Interviewer: The target is a phospholipase from Blastopirellula marina.

Target sequence: MADYSELDELAAKHHFILAYPAGIRGSWRVPMPDAPNANVEEDIQLFDALVEQISAQHAIDHDRIYVVGMSQGAIFAQWLASQRPDEIAAVAAHSGSPPKVFEFSTAKVSTLLIAGQEDLVHDSMRDDVTQYQAAGCEAKFLSIPNLGHAWSAAHNKAIWDFLSRHVLKSKEPD

Starting binder: MSYLLLIKDKDGNVLGIVEVSKETFEKLKEEAKKRGEPSDKLTLPDGSKVYLLESEEDPDGAVLILVPHDKGEVVRFIPQ

Predicted structure:
């Protein structure tokens, strides 16, 4: 992801830190309806550990923690946000729907959904936006013409503009 | 080049996106042709669908973004 996303240039411009973890078993896993996997919790706990490790070395704004995912990583990013809604301020999911076990009715984390128009996940992700919004969760859809199952670095600014508008502290006051 | 399987259930819900070897990908493509389905799709006995995708991206890409209070020089954190 580090090479194809081109996010390092954006991080240098806006002064944020990027961590690119690899999935513990070579893939980012989510719960399945018929076969719960005990190792799914390990992948979530990896993110807890990364936040702790980086926070020990840097003064982090804990109201501005974001997750971005591609493909299976996009599926996982939306699952992770559902499990850490008080720690993750926003998510960007590129080319992946939330997992089947995901409960839209309880979704709290603002989500940017991104898909190429030639990607087989595109129409599913367009429908996902409607479900997020029906649950009262802020969600937007970026539909990219002439793109298949691939990352669009040209939309990195739109990703950061969406994420950076969200701060956990601003969600708490009634 | 990554060779991916997009897995949907019979109702169209995405179950997962899995990377496979080129050899496995080509076998599944050939199986789809033998069944008279589109060369990029297989329907399983339970009604689930497997779509065959090629991508130049790693399907397991995830990134954590953290905003420091100070203007730091750190762009990338490399986990141990």
């Amino acid at each position: 992801m580090a090479d194809y996303s081109e996010l390092d240039e954006l991080a240098a411009k806006h002064h944020f830190i990027l961590a690119y973890p690899a999935g513990i078993r070579g893939s980012w896993r989510v719960p399945m309806p018929d076969a719960p996997n005990a190792n799914v919790e390990e992948d979530i706990q990896l993110f807890d550990a990364l936040v702790e490790q980086i926070s020990a070395q840097h003064a982090i704004d804990h109201d501005r923690i974001y997750v971005v995912g591609m493909s299976q990583g996009a599926i996982f990013a939306q699952w992770l946000a559902s499990q850490r809604p008080d720690e993750i301020a926003a998510v960007a999911a590129h080319s992946g729907s939330p997992p089947k076990v995901f409960e839209f009715s309880t979704a709290k984390v603002s989500t940017l959904l991104i898909a190429g128009q030639e990607d087989l996940v595109h129409d599913s992700m367009r429908d996902d936006v409607t479900q997020y919004q029906a649950a009262g969760c802020e969600a937007k859809f970026l539909s990219i013409p002439n793109l298949g199952h691939a990352w669009s670095a040209a939309h990195n600014k739109a990703i950061w503009d969406f994420l950076s508008r969200h701060v956990l502290k601003s969600k708490e006051p009634d | 080049m990554s060779y991916l399987l997009l897995i949907k259930d019979k109702d169209g819900n995405v179950l997962g996106i899995v990377e496979v070897s080129k050899e496995t990908f080509e076998k599944l493509k050939e199986e789809a042709k033998k069944r008279g389905e589109p060369s990029d799709k297989l329907t399983l006995p339970d009604g689930s669908k497997v779509y065959l995708l090629e991508s130049e991206e790693d399907p397991d890409g995830a990134v954590l973004i953290l905003v420091p209070h100070d203007k730091g020089e750190v762009v990338r954190f490399i986990p141990q």

Designer: All structures and binding effects here are computed estimates that experiments would need to confirm.

Interviewer: Does swapping the binder's Asp60 to Glu and Pro68 to Phe hurt binding?

Designer: Yes, it is predicted to, so the starting design remains the current lead. Asp60 hydrogen-bonds to target Ser27 and Trp28, and Pro68 rests on target Ile17. The variant has no reliable placement, so neither swap can be singled out.

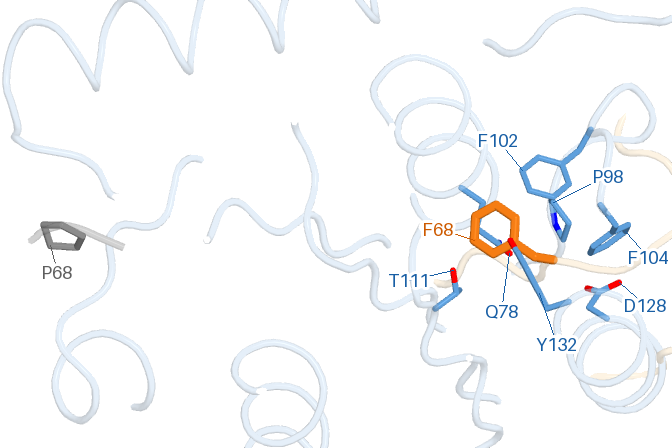
Binder Pro68 to Phe, overlaid on the earlier pose near target Phe102 and Tyr132, with the old side chain gray, the new one orange and target residues blue. Here and below, any dashes link polar atoms that lie close in one sampled model; a bond that most other predictions lack is treated as absent in the text.

Interviewer: Should Leu64 to Phe, Val74 to Trp and Arg76 to Val go into affinity maturation?

Designer: No, together they seem to undermine predicted binding. Leu64 contacts target Phe47 and Val51, Val74 meets target Ile17 and His58, and Arg76 forms a salt bridge with target Asp8. Added bulk or the lost charge might matter, but the new pose is too uncertain to tell.

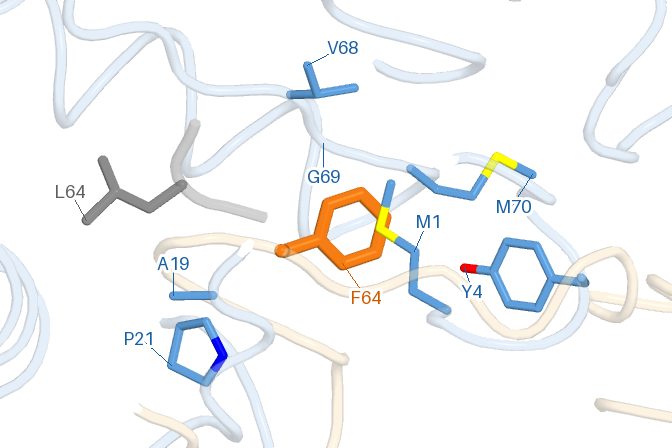
Binder Leu64 to Phe, overlaid on the earlier pose near target Ala19, Pro21 and Val68.

Interviewer: Would you expect Val63 to Met, Ile65 to Phe and Pro79 to Trp to loosen the binder's hold?

Designer: No, the modelled hold is about the same, so none is kept. Met63 trades target Leu18 for Leu7, Phe65 reaches further to target Trp160 and Leu163, and Trp79 adds target Leu46 and Ala49. More hydrophobic contact doesn't automatically pay.

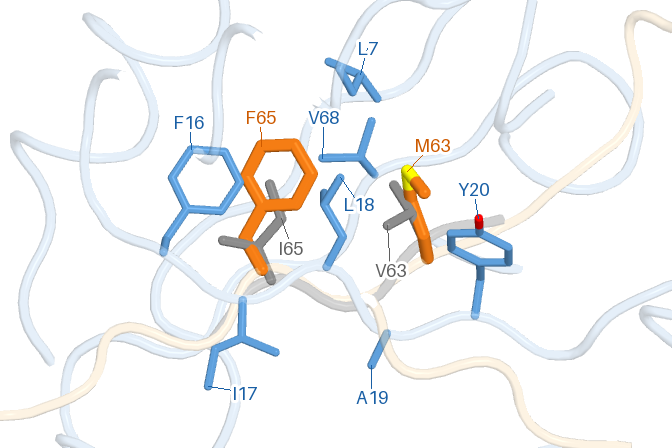
Binder Ile65 to Phe and Val63 to Met, with target Leu7, Phe16, Leu18 and Val68.

Interviewer: If the current lead acquires Asp9 to Glu, Val63 to Ala and Leu64 to Met, which way does binding move?

Designer: Probably nowhere; the prediction is flat and the lead stays. Glu9 preserves the salt bridge to target Lys100. Ala63 loses side-chain contact with target Leu18 and Val68, while Met64 trades target Val51 for Pro21 and Leu50. Both keep their backbone hydrogen bonds, which may explain the tolerance.

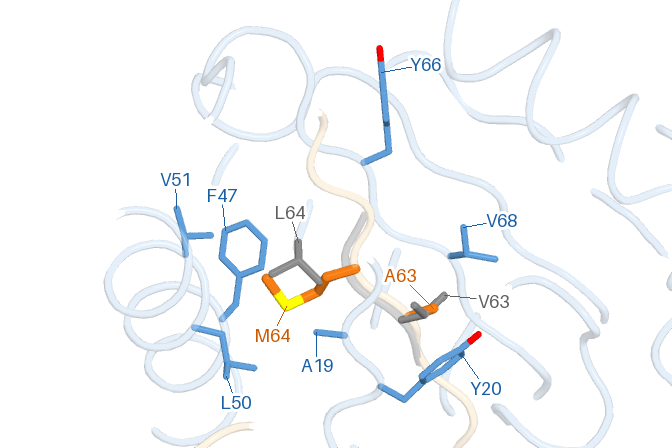
Binder Val63 to Ala and Leu64 to Met, with target Tyr20, Phe47 and Leu50.

Interviewer: If built, would the Asp60 to Ser variant beat the current lead?

Designer: Most likely yes, by the prediction, and it becomes the lead. Serine gives up the hydrogen bonds to target Ser27 and Trp28 and only grazes its neighbours, while binder Leu64 gains target Leu50. Perhaps a small, neutral residue is easier to accommodate here than a carboxylate.

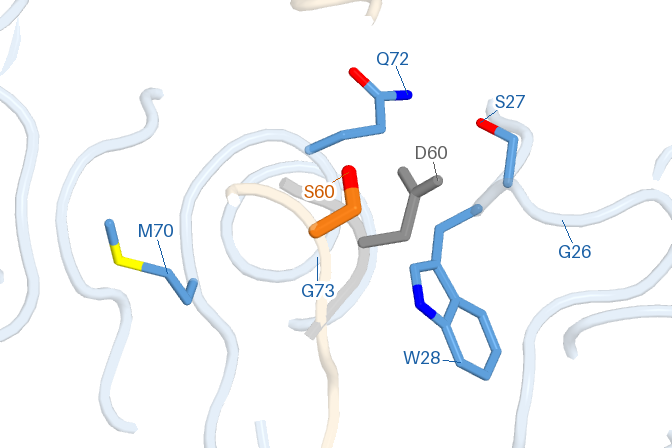
Binder Asp60 to Ser, with target Ser27, Trp28 and Met70.

Interviewer: What's your verdict on Leu6 to Val, Pro68 to Arg and Lys71 to Ser: help, hindrance or neither?

Designer: A predicted hindrance, so they are dropped. The shorter Val6 keeps target Leu120 but loses Val121. Arg68 adds a backbone hydrogen bond to target His15, from which Ser71 largely withdraws. Thinner hydrophobic packing may contribute, though no swap is isolated.

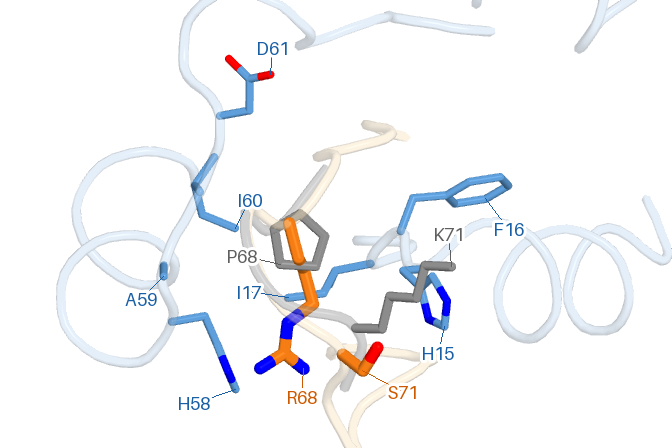
Binder Pro68 to Arg and Lys71 to Ser, with target His15 and Ile17.

Interviewer: Does Val67 to Ile hurt binding?

Designer: Yes, in the prediction, so valine stays. The pose shifts: Ile67 leaves target Asp61 and Arg64 for Ile17, Ile54, Ile60 and Ile65, previously the partners of binder Leu66. The strand seems to slip by one residue, and binder Val63 loses target Met1 and Leu18.

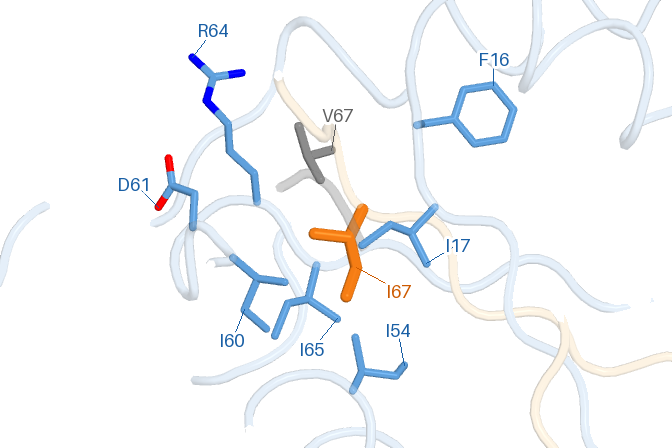
Binder Val67 to Ile, with target Ile17, Ile54, Ile60 and Arg64.

Interviewer: Should Glu57 to Ser, Asp58 to Glu and Leu66 to Pro go into affinity maturation?

Designer: Yes, they seem to boost predicted binding, and all three join the lead. Beyond the old contacts with target Tyr4, Ser57 hydrogen-bonds to the backbone of target Trp151, and Glu58 to that of target Met1. Pro66, lacking a backbone NH, gives up leucine's pairing with target Ile17 and lies against target Arg64, Tyr66 and Trp160. The pose shifts too, so the credit belongs to the set.

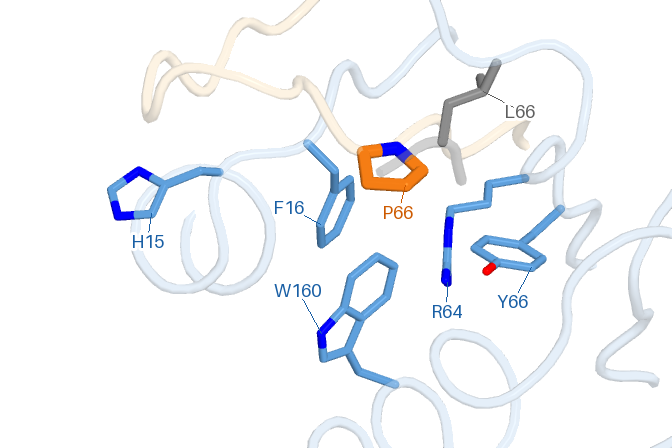
Binder Leu66 to Pro, with the old binder overlaid on the new pose beside target Arg64, Tyr66 and Trp160.

Interviewer: Would you expect Glu58 to Ser to loosen the hold?

Designer: No, the computed hold is essentially unchanged, and Glu58 stays. Serine loses the bond to target Met1 and the packing against target Tyr4, but keeps its backbone bond to Tyr4. That suggests the glutamate side chain contributes little.

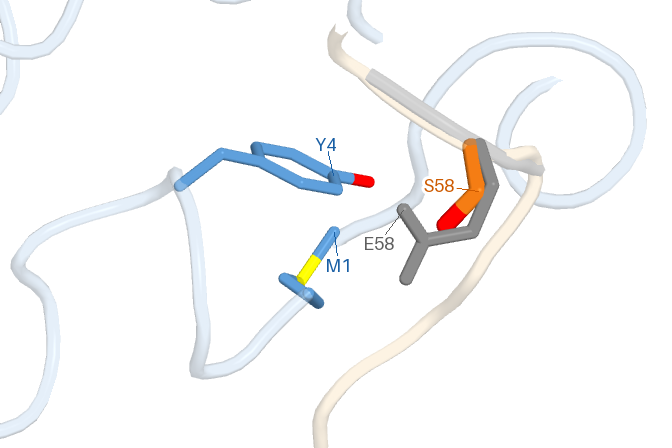
Binder Glu58 to Ser, with target Met1 and Tyr4.

Interviewer: If the current lead acquires Gly61 to Val, which way does binding move?

Designer: Upward, the prediction says, and Val61 is carried forward. Glycine scarcely touches the target, whereas valine nestles against target Trp28 and Gly73, and binder Ser60 gains a hydrogen bond to target Tyr4. Valine plausibly fills empty space, and its branched side chain suits a strand.

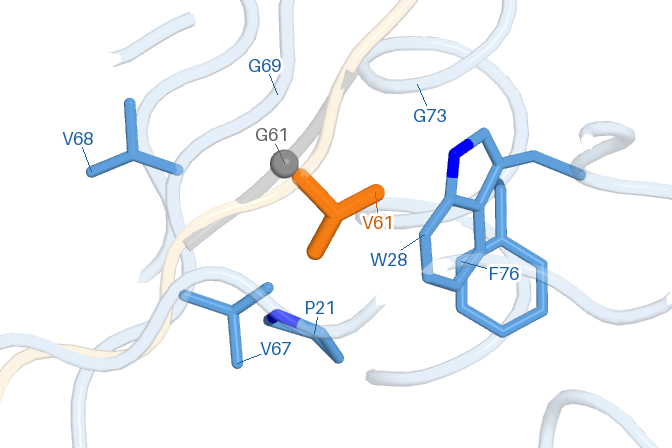
Binder Gly61 to Val, with target Trp28, Gly73 and Phe76.

Interviewer: Would a Val75 to Phe variant beat the current lead?

Designer: Probably not; they are predicted to be even, so valine stays. The ring gains target Ile17 and His58, but contact with target Ala19 and a backbone bond to target Tyr20 disappear. The gains and losses may cancel.

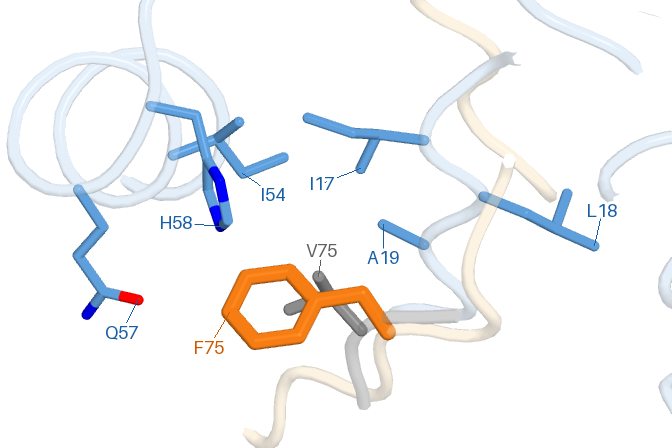
Binder Val75 to Phe, with target Ile17, Ala19 and His58.

Interviewer: And your verdict on Val14 to Ile with Val74 to Phe?

Designer: A predicted help, and both enter the lead. Val14 only brushes the target, while Ile14 reaches target Ser97, Val121 and Ser124. Phe74 keeps target Asp8, leaves Tyr20 and covers Ala11, Ala12 and Leu18. Fuller packing seems to outweigh some lost backbone bonds nearby, though I can't apportion the gain.

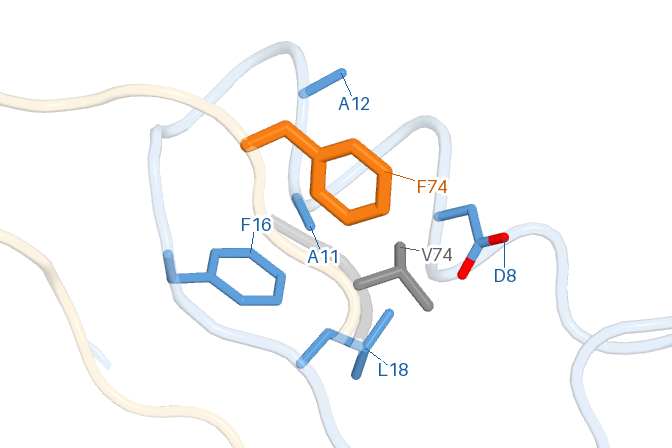
Binder Val74 to Phe, with the old binder overlaid on the new pose beside target Ala11, Ala12 and Leu18.

Interviewer: Does Leu4 to Tyr hurt binding?

Designer: Yes, badly in the prediction, so it is discarded. Leucine sits just clear of target Ser71 and His149, and tyrosine presses against both. Meanwhile binder Leu6 loses target Val121, Lys8 its hydrogen bond to target Leu120, and Ile17 its packing on target Gln72. The ring may wedge the surfaces apart.

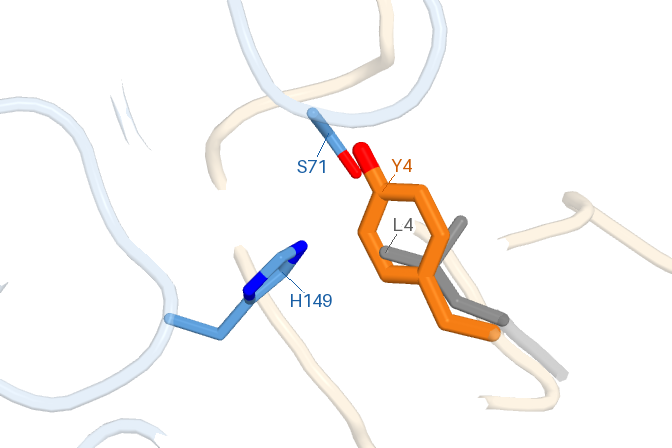
Binder Leu4 to Tyr, with target Ser71 and His149.

Interviewer: Should Leu6 to Gln go into affinity maturation?

Designer: No, it seems to weaken predicted binding. Like valine earlier, glutamine keeps target Leu120 but loses Val121, and binder Lys8's hydrogen bond goes too. A polar amide is probably a poor match for this greasy patch.

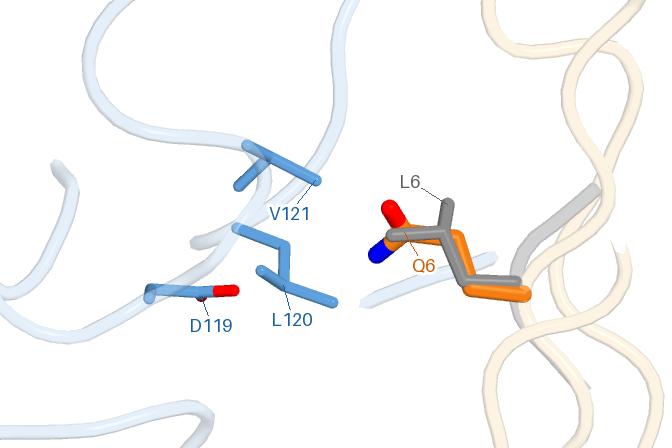
Binder Leu6 to Gln, with target Leu120 and Val121.

Interviewer: Would you expect Ile17 to Trp and Val63 to Thr to loosen the binder's hold?

Designer: Yes, the modelled hold loosens, and neither is kept. Trp17 gains target Val121, His149 and a bond to Ser95's backbone, but loses target Ile75, and Lys8's bond breaks again. Thr63 keeps backbone pairing with target Ala19 but loses valine's contacts with target Phe47 and Leu50. Either bulk at 17 or polarity at 63 could be responsible.

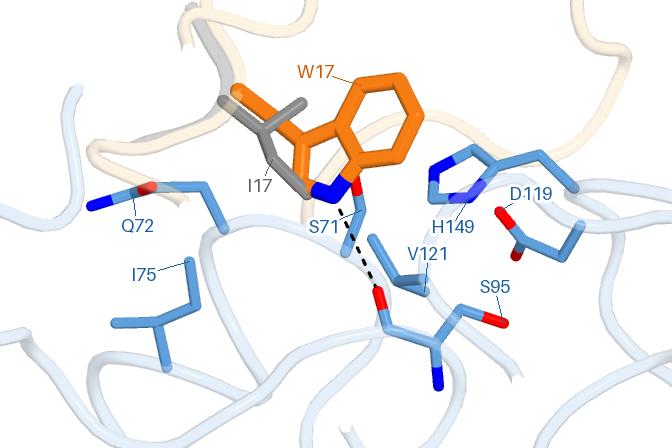
Binder Ile17 to Trp, with target Ile75, Ser95, Val121 and His149.

Interviewer: If the current lead acquires Lys8 to Leu, Glu56 to Asn and Val67 to Glu, where does binding go?

Designer: Sharply downward in the prediction, so the lead stays. Leucine can't make lysine's side-chain bond to target Leu120, and glutamate puts charge where Val67 lies against target His15 and Ile17. Glu56 hardly touches target Tyr4. With no dependable pose for the variant, the cause remains uncertain.

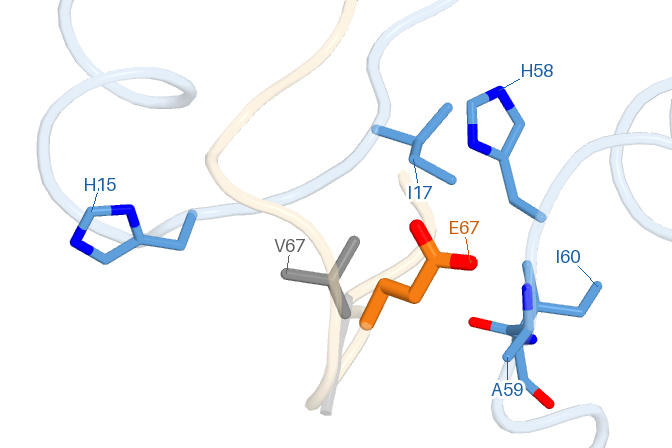
Binder Val67 to Glu, with target His15, Ile17 and His58.

Interviewer: Would a Pro59 to Leu variant beat the current lead?

Designer: Probably not; it is predicted to fall short. Proline touches target Ser71 and Gln72, but leucine keeps only Gln72, and binder Leu6 loses target Leu120 and Val121. Proline's rigid ring may hold the loop in a shape that helps seat the binder.

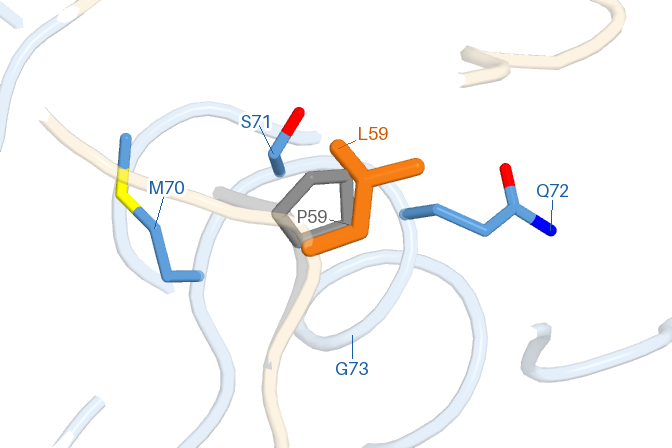
Binder Pro59 to Leu, with target Ser71 and Gln72.

Interviewer: What's your verdict on Leu6 to Phe with Phe77 to Leu?

Designer: A predicted hindrance, so neither is kept. Phe6 adds target His149, but Lys8's bond is lost. Phe77 pairs with target Leu18's backbone and lies along the target helix from Leu50 to Gln57, whereas Leu77 touches only target Tyr20. Crowding at 6 and lost packing at 77 are both plausible causes.

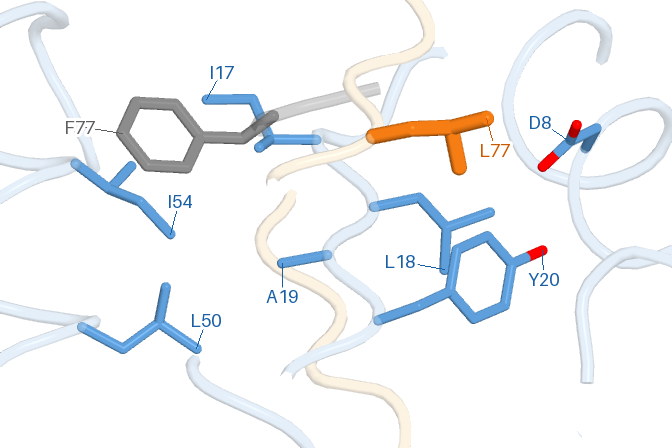
Binder Phe77 to Leu, with target Tyr20, Leu50 and Ile54.

Interviewer: Which design comes out best?

Designer: The one carrying Val14 to Ile, Glu57 to Ser, Asp58 to Glu, Asp60 to Ser, Gly61 to Val, Leu66 to Pro and Val74 to Phe. It is predicted to bind far better than the start, with a confidently modelled interface.

Final binder: MSYLLLIKDKDGNILGIVEVSKETFEKLKEEAKKRGEPSDKLTLPDGSKVYLLESESEPSVAVLIPVPHDKGEFVRFIPQ

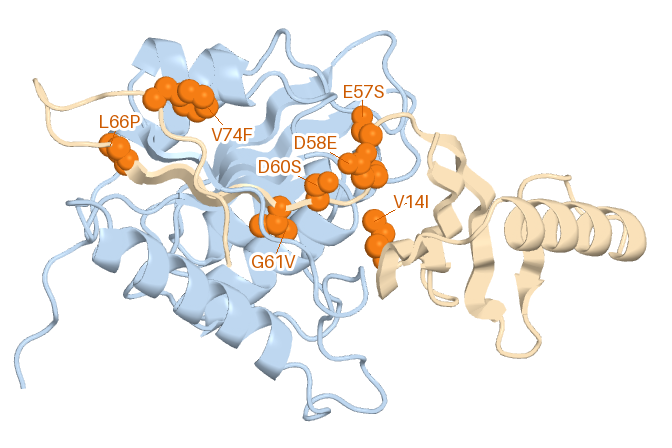
The final complex, with the target pale blue, the binder pale orange and side chains that differ from the start as orange spheres.

Interviewer: What does this target want from a binder?

Designer: The predictions favor a binder strand, residues 60 to 65, that pairs with the target's backbone on both sides. They favor small, neutral Ser60, Val61 against target Trp28, and hydrophobic side chains at 63 to 65, followed by Pro66 and Val67. Further along, aromatic rings at 74 and 77 cover target helices, although neither is tested alone.

Around target Leu120 and Val121, they favor medium aliphatic residues, Leu6 and Ile14, with Lys8 bonding to the target's backbone. Binder Ile17 and Pro59 fit against target Ser71 and Gln72.

They disfavor bulk at binder position 4, polarity at 6, and replacing Pro59 with leucine or Val67 with isoleucine. Larger rings at 6 and 17 are suspect too. Filling a gap tends to help, provided the neighbouring contacts survive.